An antibody Fv against a gamma-glutamylcyclotransferase AIG2-like protein

The starting design was an antibody Fv that lay with its heavy-chain loops across an exposed strand of the target, a gamma-glutamylcyclotransferase AIG2-like domain-containing protein from Micromonosporaceae, and its light-chain loops alongside. Every structure described here, and every gain, loss or neutral effect, was a computational estimate rather than a measurement.

Target sequence: MPMLFSYGTLRDPAVQQATFGRLLTGQGDHLPGYAVTMLEITDPDVLAVSGQTHHPILVETGDEADSVPGAVFELTDDELVAADGYEVDDYYRVLVSLASGIRAWVYVAATP

Starting design: VH: EVQLVESGGGLVQPGGSLRLSCAASGFTINDYEIHWVRQAPGKGLEWVAYIYAYIRYTSYADSVKGRFTISADTSKNTAYLQMNSLRAEDTAVYYCARGDVINFGRLDYWGQGTLVTVSS VL: DIQMTQSPSSLSASVGDRVTITCRASQSISNYLAWYQQKPGKAPKLLIYSASTLQSGVPSRFSGSRSGTDFTLTISSLQPEDFATYYCQQEGQYTDHLTFGQGTKVEIK

The two are predicted to dock like this:
């Protein structure tokens, strides 16, 4: 079963219910060697839908002192596809190693 | 009933050491984060450190990194803050607080605190 | 670390007043902000998390809101038990460090 690390709104029960049709069982974890920065949203359609002027993005820093807290969730393959649909076109997923040793997917910014 | 009880505070000279304890009841500390937050007399709150024992993860504020060590003994349901090389500016009431592991950073239960005084 | 700036540092109000307290983050933190109440000699108490969600058991006269990096705690009708110091806290989404605002003391007029 694929594992997904979320530092954002996919941890929210309302988002989970809307995206997956169920609440997920999660576990706290951390993503070392990354930091979050804010990317300005310039697409007017995304601005109108999201109500946000900036999106968080992960930047690999290579510094173990940097760490992003979040939660890891076990998904079905179909649920991972649903998570892809929840994230806007500006994100894609990569496989990373969490502080716990769990290998999990995380969404990172698509090419600017 | 969720409870956190700090102990181990006292008077210590600069350069000295002290170990604080945070005894938890009503929940298993392995399922939560345990944070230390301090408050100097008449001042605001300052986050110090936390531990998530299940994944053996710790983090420290820059002001204490290298001097303080947080640990946990899950068999005693107790977290510890080992404070070394103490300075006058470490004088504060030290609280332990419970944090949710899914939604990091919200501290829903706090102990009543233990006073640490660093003075010549 | 992300800096949180509260204003005002103190205010005087009467029972029944509408009270607002603001907190500004030094960078975007989305809605990841908590509010705490602390009475003299007591530990802080969580009131609001995720900018606007009331913690269980907190009276509905407390509310929180966000506009960009500006966050507001509102007490719609101040009660005698609401005289306290209030702290905002960024919830650490972007770093595993937490930071608190300086506090706002609400005093009886």
């Amino acid at each position: 079963m694929p594992m997904l690390f979320s530092y954002g709104t996919l941890r929210d029960p309302a988002v989970q219910q809307a995206t997956f049709g169920r609440l997920l069982t999660g576990q706290g974890d951390h993503l070392p060697g990354y930091a979050v920065t804010m990317l300005e949203i310039t697409d007017p359609d995304v601005l109108a839908v999201s109500g946000q002027t900036h999106h968080p993005i992960l930047v690999e820093t290579g510094d173990e002192a940097d760490s992003v807290p979040g939660a890891v969730f076990e998904l079905t393959d179909d649920e991972l596809v649903a998570a892809d649909g929840y994230e806007v076109d500006d994100y894609y997923r990569v496989l990373v190693s969490l502080a716990s040793g769990i290998r999990a997917w995380v969404y990172v910014a698509a090419t600017p | 009933e969720v409870q956190l009880v700090e102990s181990g505070g006292g008077l210590v000279q600069p350069g000295g050491s002290l170990r604080l304890s945070c005894a938890a009841s009503g929940f298993t500390i392995n399922d939560y984060e345990i944070h230390w937050v301090r408050q100097a007399p008449g001042k605001g709150l300052e986050w110090v450190a936390y531990i998530y024992a299940y994944i053996r993860y710790t983090s420290y504020a820059d002001s204490v990194k290298g001097r303080f060590t947080i640990s946990a003994d899950t068999s005693k349901n107790t977290a510890y803050l080992q404070m070394n090389s103490l300075r006058a500016e470490d004088t504060a009431v030290y609280y332990c607080a419970r944090g949710d592991v899914i939604n990091f950073g919200r501290l829903d239960y706090w102990g009543q605190g233990t006073l640490v005084t660093v003075s010549s | 670390d992300i800096q949180m700036t509260q204003s005002p540092s103190s205010l005087s109000a009467s029972v029944g007043d509408r009270v607002t307290i603001t907190c500004r983050a030094s960078q975007s933190i989305s809605n990841y902000l908590a509010w705490y109440q602390q009475k003299p000699g007591k530990a802080p108490k969580l009131l609001i998390y995720s900018a606007s969600t009331l913690q269980s058991g907190v009276p509905s006269r407390f509310s929180g809101s966000r506009s960009g990096t500006d966050f507001t705690l509102t007490i719609s009708s101040l009660q005698p038990e609401d005289f306290a110091t209030y702290y905002c806290q960024q919830e650490g989404q972007y770093t595993d460090h937490l930071t608190f605002g300086q506090g706002t003391k609400v005093e009886i007029k």

Residues are numbered sequentially along each chain, not by an antibody scheme. In CDR-H2, heavy Tyr50, Tyr52, Tyr54, Ile55 and Tyr57 covered the target strand from Gln27 to His30. In CDR-H3, heavy Val101 lay on target Gly28, Ile102 hydrogen-bonded through its backbone to target Arg11, and Phe104 rested on target Pro69. Light Tyr32 also bonded to Arg11, while light Tyr94 met target Val36 and Pro56. Each mutant was made from, and compared with, the best design so far, called the baseline.

Heavy Y52R was predicted to bind far worse. The tyrosine had lain against target Gly28, where the absence of a side chain exposes the backbone to a flat ring. The arginine mutant could not be placed on the target with confidence, which suggested that a flexible, charged side chain was a poor substitute.

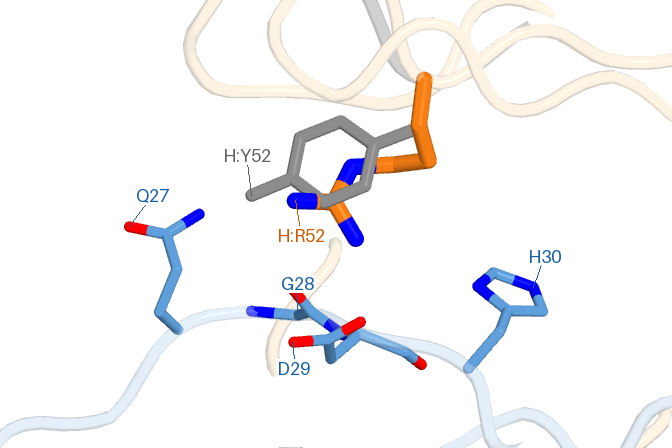
Heavy Y52R overlaid on the baseline pose near target Gln27 to His30, with the old side chain gray, the new one orange and target residues blue. Throughout, dashed lines are the polar contacts of just the one model drawn; some don't hold up in repeat predictions, and the text doesn't count them.

Light S28M, in CDR-L1, was expected to be a stronger binder. Serine had only grazed target Met38, whereas methionine packed against both Met38 and His54. Its longer, pliable, nonpolar side chain probably covered surface that serine could not reach. This mutant became the baseline.

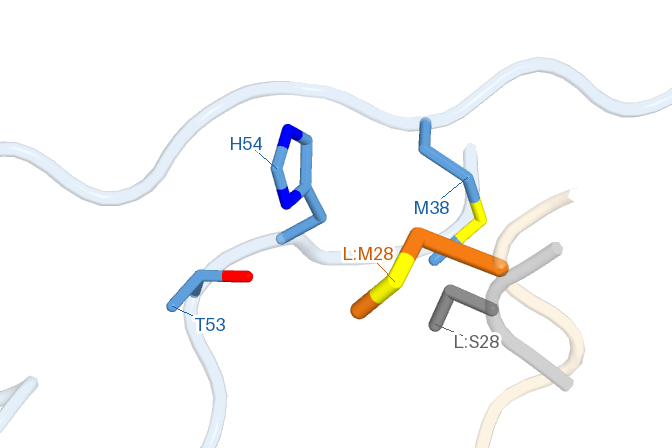
Light S28M beside target Met38, Thr53 and His54.

Heavy Y54F + I55L + Y57R was predicted to be severely damaging. In the baseline, Tyr54 had rested on target Gln27 and Ile55 on Asp29 and Ser100, while Tyr57 had packed against His30 and Ala99 and hydrogen-bonded to Ser67. No reliable binding mode emerged. Exchanging a ring for arginine was the most drastic change chemically, but the two milder substitutions could not be cleared.

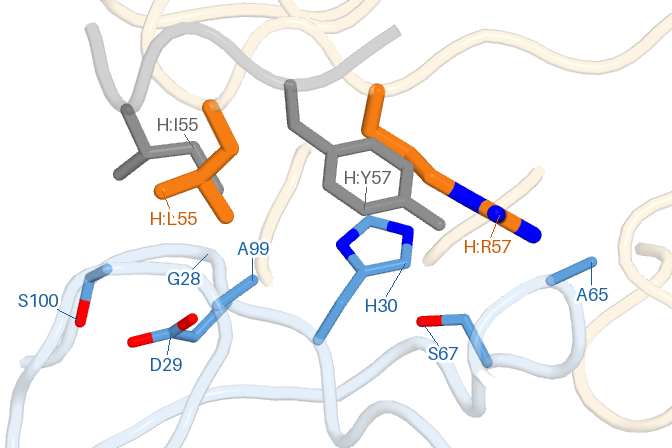
Heavy I55L and Y57R near target Gly28 to His30, Ser67, Ala99 and Ser100.

The mutant combining heavy V101F with light T95V + D96K was a much poorer predicted binder. Heavy Val101 had sat on target Gly28, while the two CDR-L3 residues had brushed Ser67 and Pro69. The mutant's position on the target was uncertain. Extra bulk over Gly28 might have been responsible, as might the charge reversal at light 96.

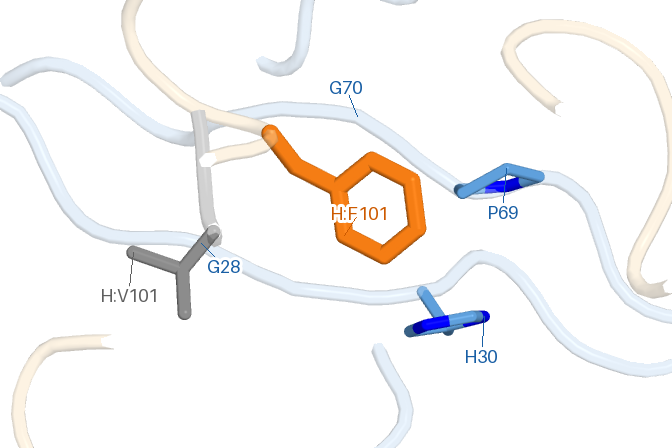
Heavy V101F with target Gly28, His30, Pro69 and Gly70.

Light M28S + T95S was expected to hurt binding. The restored Ser28 still met target Met38 but no longer reached His54, and Ser95 skimmed Ser67 and Pro69 just as threonine had. The lost reach was the likelier cause, in keeping with the earlier gain from methionine alone.

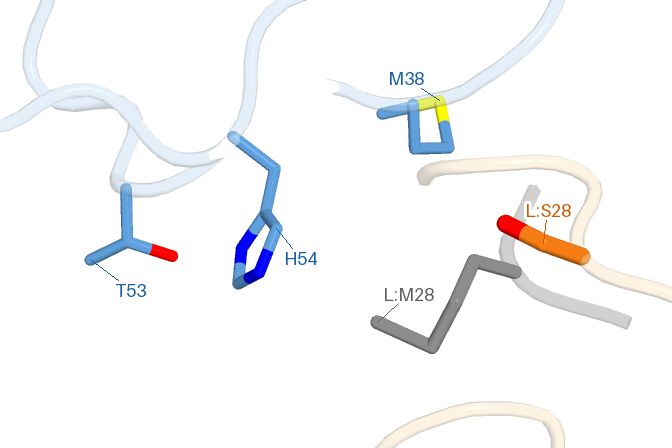
Light M28S next to target Met38, Thr53 and His54.

Heavy Y57N + light M28I was predicted to bind much worse. It removed the ring that lay on target His30 and shortened the side chain that spanned target Met38 and His54. Asparagine offers little flat surface, and branched isoleucine is less adaptable than methionine, but with no dependable model of the complex, their effects could not be separated.

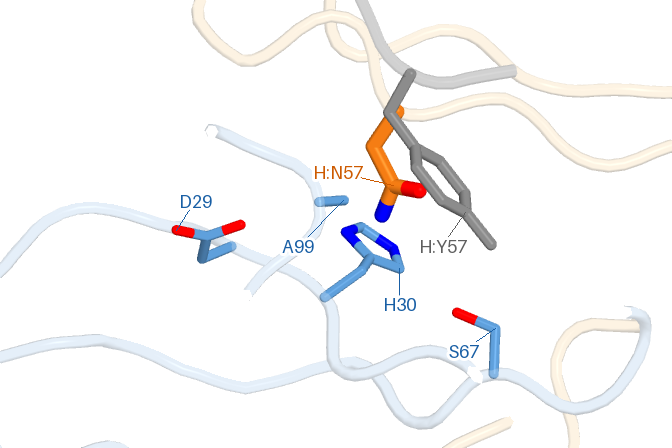
Heavy Y57N superimposed on the baseline pose, with target Asp29, His30, Ser67 and Ala99.

Heavy Y57S + light Q93M was expected to be a weaker binder. Heavy Ser57 kept only a faint contact with target His30 and gave up Ala99 and Ser67. Light Met93 packed on target Gly8, but could not make glutamine's hydrogen bond to the backbone of Tyr7, and light Tyr32 lost its bond to Arg11. Heavy Ile55 and Phe104 gained contact with His30, and light Tyr94 with Tyr7, apparently without making up the deficit.

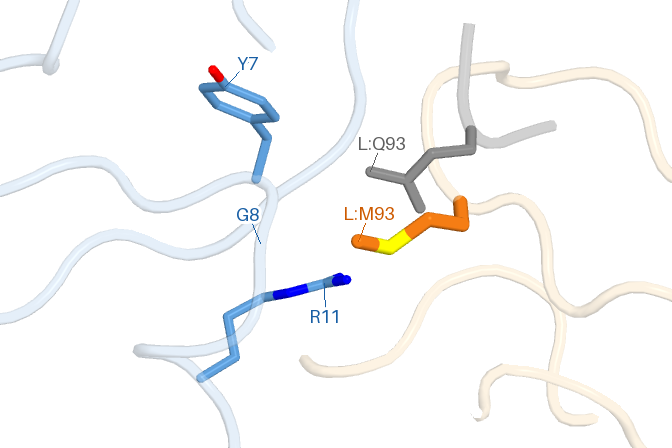
Light Q93M among target Tyr7, Gly8 and Arg11.

Heavy N30S + N103Q was predicted to be advantageous. Position 30, in CDR-H1, made no lasting contact with the target in either form. In CDR-H3, Asn103 had scarcely reached target Arg11, whereas glutamine, longer by one methylene, hydrogen-bonded to the Arg11 backbone and to Asp12. These bonds offered a plausible explanation, although neither substitution was tested alone. Both entered the baseline.

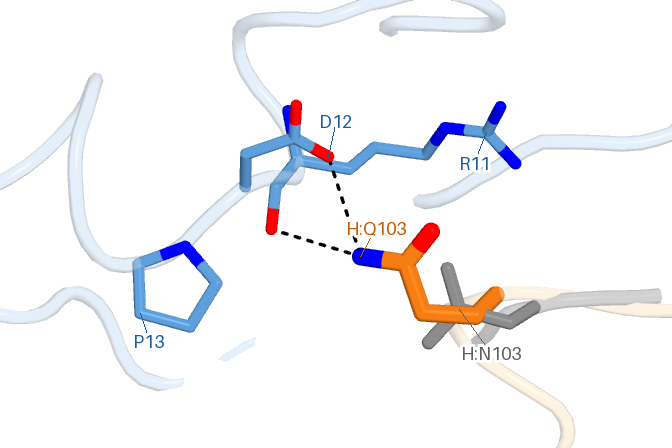
Heavy N103Q beside target Arg11, Asp12 and Pro13.

Heavy Y57F was predicted to be tolerated, with essentially no change, and the baseline kept its tyrosine. Phenylalanine still packed on target His30 but lost the hydrogen bond to Ser67 and the contact with Ala99. The ring therefore seemed to supply most of this position's value, with the hydroxyl adding little.

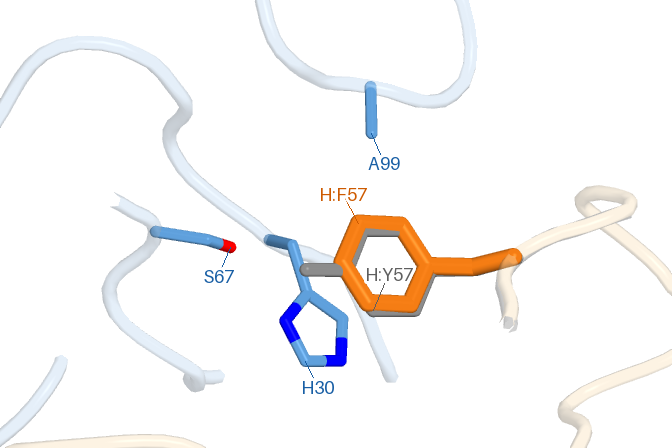
Heavy Y57F with target His30, Ser67 and Ala99.

Heavy Y54A + light Y32I was a poorer predicted binder. Heavy Ala54 no longer reached target Gln27, and light Ile32 lost the tyrosine's slight contact with target Gly8 and Arg11. Light Gln93 also lost a hydrogen bond to Arg11 that it made in this baseline, while light Tyr94 gained contact with target Thr37. The removal of either ring could have accounted for the decline.

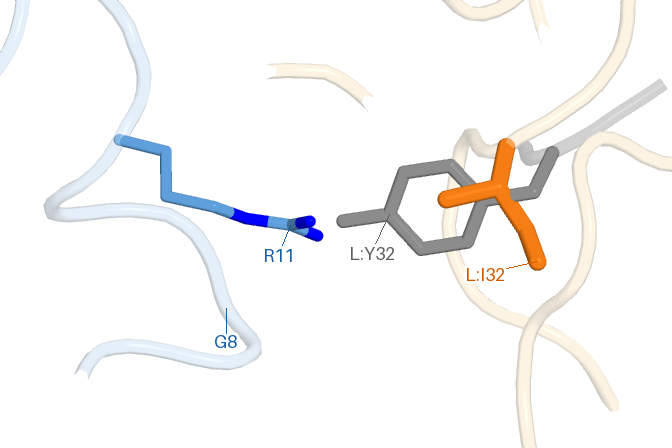
Light Y32I near target Gly8 and Arg11.

Heavy I55A + light Y94K was expected to hurt greatly. Heavy Ile55 had packed on target Asp29 and Ser100, and light Tyr94 on the nonpolar patch of target Val36, Met38 and Pro56. The mutant had no well-defined placement. Alanine may have left a gap, and lysine would have brought a charge to a surface ill suited to it.

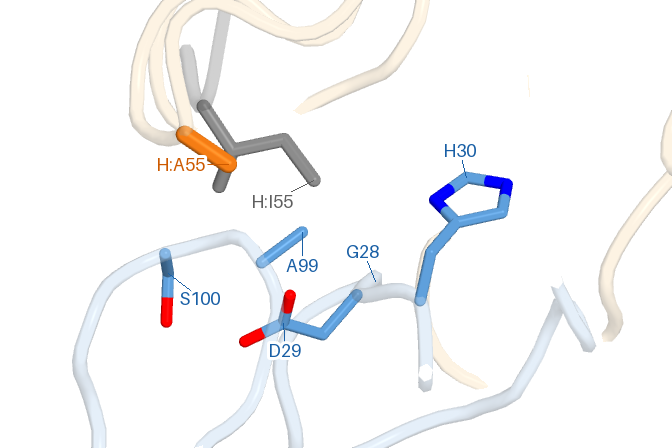
Heavy I55A facing target Gly28 to His30, Ala99 and Ser100.

Light Y32L was predicted to bind worse. Like isoleucine before it, leucine made no steady contact with the target, and light Gln93 again lost its bond to target Arg11. Light Tyr94 also parted from target Met38. Although Tyr32 had touched the target only faintly in this baseline, its ring may have helped to position the neighboring CDR-L3.

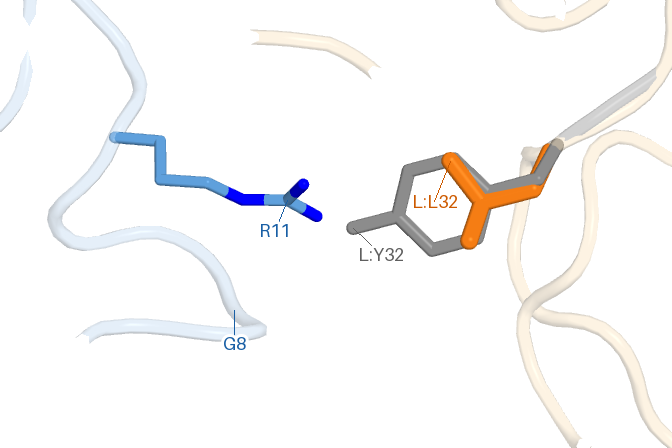
Light Y32L alongside target Gly8 and Arg11.

Heavy Y52F + I102L with light Y94H was expected to be a far weaker binder. Heavy Tyr52 had covered target Gly28, heavy Ile102 had fitted against Gly26, Gln27 and Ala71, and light Tyr94 had lain on the Val36 patch. Each substitution looked modest, removing a hydroxyl, shifting a branch or introducing a smaller, more polar ring. Together they left no trustworthy complex, and the cause could not be localized.

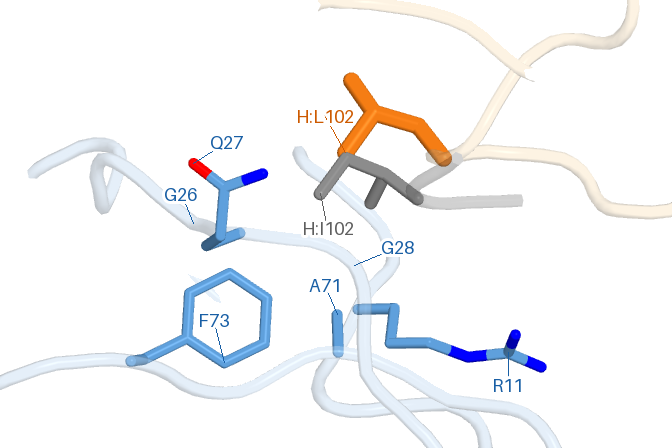
Heavy I102L laid onto the baseline pose, with target Arg11, Gly26 to Gly28, Ala71 and Phe73.

Heavy I34M was predicted to be neutral and was not retained. Neither side chain at this CDR-H1 position contacted the target consistently, so exchanging one hydrophobic residue for another presumably left the interface undisturbed.

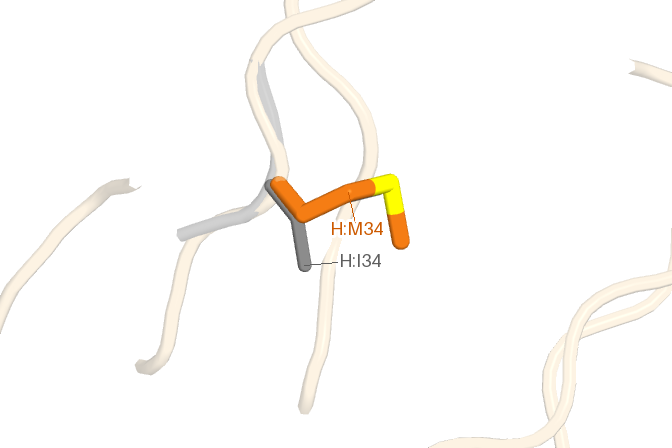
Heavy I34M, with no target residue close enough to be drawn.

Heavy Q103N with light Y94M + D96T was a better predicted binder. Light Met94 kept target Val36 and Met38 and exchanged Pro56 for Thr37, perhaps because a flexible chain followed the strand more closely than a ring. Light Thr96 grazed target His30, Ser67 and Pro69 as aspartate had, but without the charge. Heavy Ile55 gained target His30 and Ala99, while heavy Tyr57 lost Ala99 and its bond to Ser67. The return to heavy Asn103 gave up the bonds to target Arg11 and Asp12, so these were evidently dispensable in this setting. No single substitution could be credited, and all three passed into the baseline.

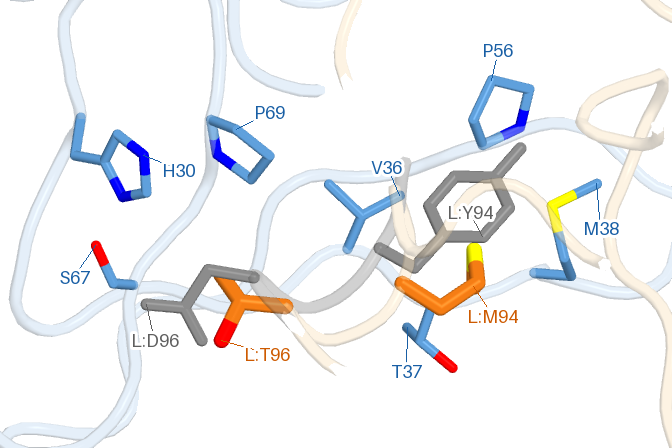
Light Y94M and D96T with target His30, Val36 to Met38, Pro56, Ser67 and Pro69.

Heavy Y52Q + Y57D with light G92H was predicted to be highly damaging. In this baseline, heavy Tyr52 both packed on target Gly28 and hydrogen-bonded to its backbone and to Gln27. Heavy Tyr57 lay on target His30 and Ser67, and light Gly92 just met Pro69. The mutant could not be confidently positioned. Losing both rings was a likely cause, though a histidine in place of glycine might also have crowded the loop.

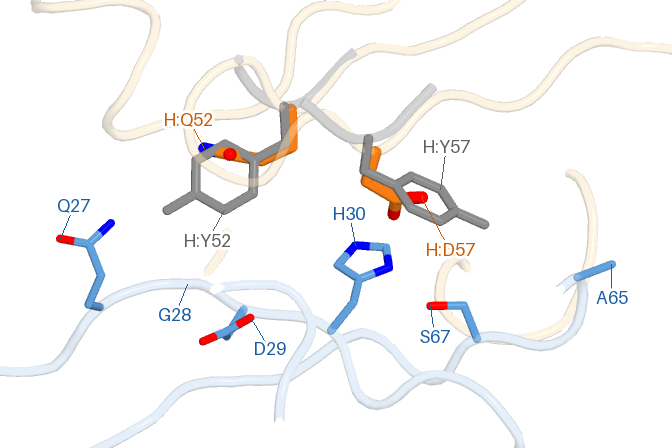
Heavy Y52Q and Y57D overlaid on the baseline pose, near target Gln27 to His30, Ala65 and Ser67.

Heavy V101W was predicted to bind far worse. Valine had packed only on target Gly28, whereas tryptophan spread over Gly26, Gln27, Gly28, Ala71 and Phe73. However, heavy Ile102 lost Gly26 and Gln27, and heavy Ile55 lost Ala99. The indole appeared to take over surface that its neighbor had already covered well, so wider contact by one residue did not mean a better fit.

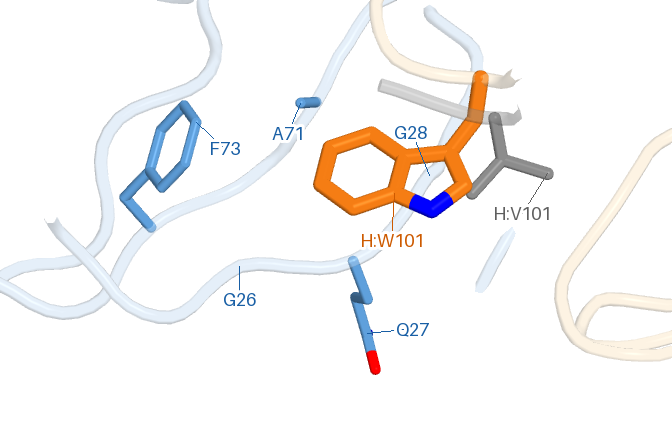
Heavy V101W against target Gly26 to Gly28, Ala71 and Phe73.

The best design overall thus differed from the start by heavy N30S and light S28M + Y94M + D96T, heavy 103 having returned to asparagine. It was predicted to bind far better than the starting design, although its modelled interface carried only moderate confidence.

Final design: VH: EVQLVESGGGLVQPGGSLRLSCAASGFTISDYEIHWVRQAPGKGLEWVAYIYAYIRYTSYADSVKGRFTISADTSKNTAYLQMNSLRAEDTAVYYCARGDVINFGRLDYWGQGTLVTVSS VL: DIQMTQSPSSLSASVGDRVTITCRASQMISNYLAWYQQKPGKAPKLLIYSASTLQSGVPSRFSGSRSGTDFTLTISSLQPEDFATYYCQQEGQMTTHLTFGQGTKVEIK

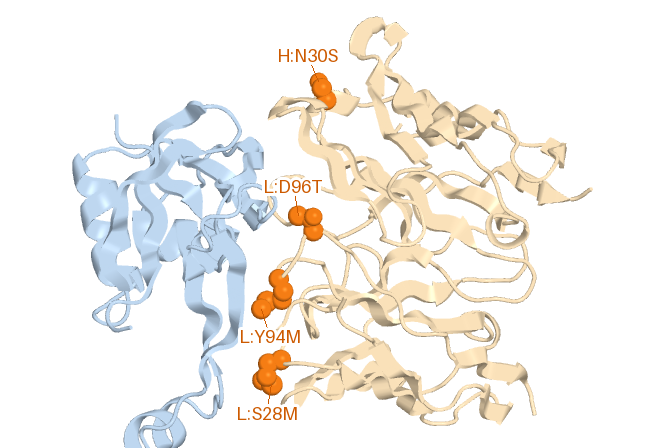
The final complex, with the target pale blue, the binder pale orange and side chains that differ from the start shown as orange spheres.

Taken together, the predictions favored a close-fitting heavy-chain cover for the target strand from Gln27 to His30. That meant tyrosine at heavy 52 over Gly28, an aromatic ring at heavy 57 against His30, and compact valine at heavy 101, leaving room for Ile102 beside Gly26, Gln27 and Ala71. Heavy Tyr54 and Ile55 completed the cover, although they, like Ile102, were only ever changed in combination.

On the light chain, the predictions favored flexible nonpolar side chains around target Met38: methionine at 28, reaching His54, and, on less direct evidence, methionine at 94 together with uncharged threonine at 96. Tyrosine at light 32 was preferred to a branched aliphatic residue. The changes to avoid were arginine at heavy 52 and large rings at heavy 101, and probably also small or charged residues at heavy 57 and lysine at light 94. Well-fitted packing appeared to matter more than peripheral hydrogen bonds to target Ser67 or Asp12.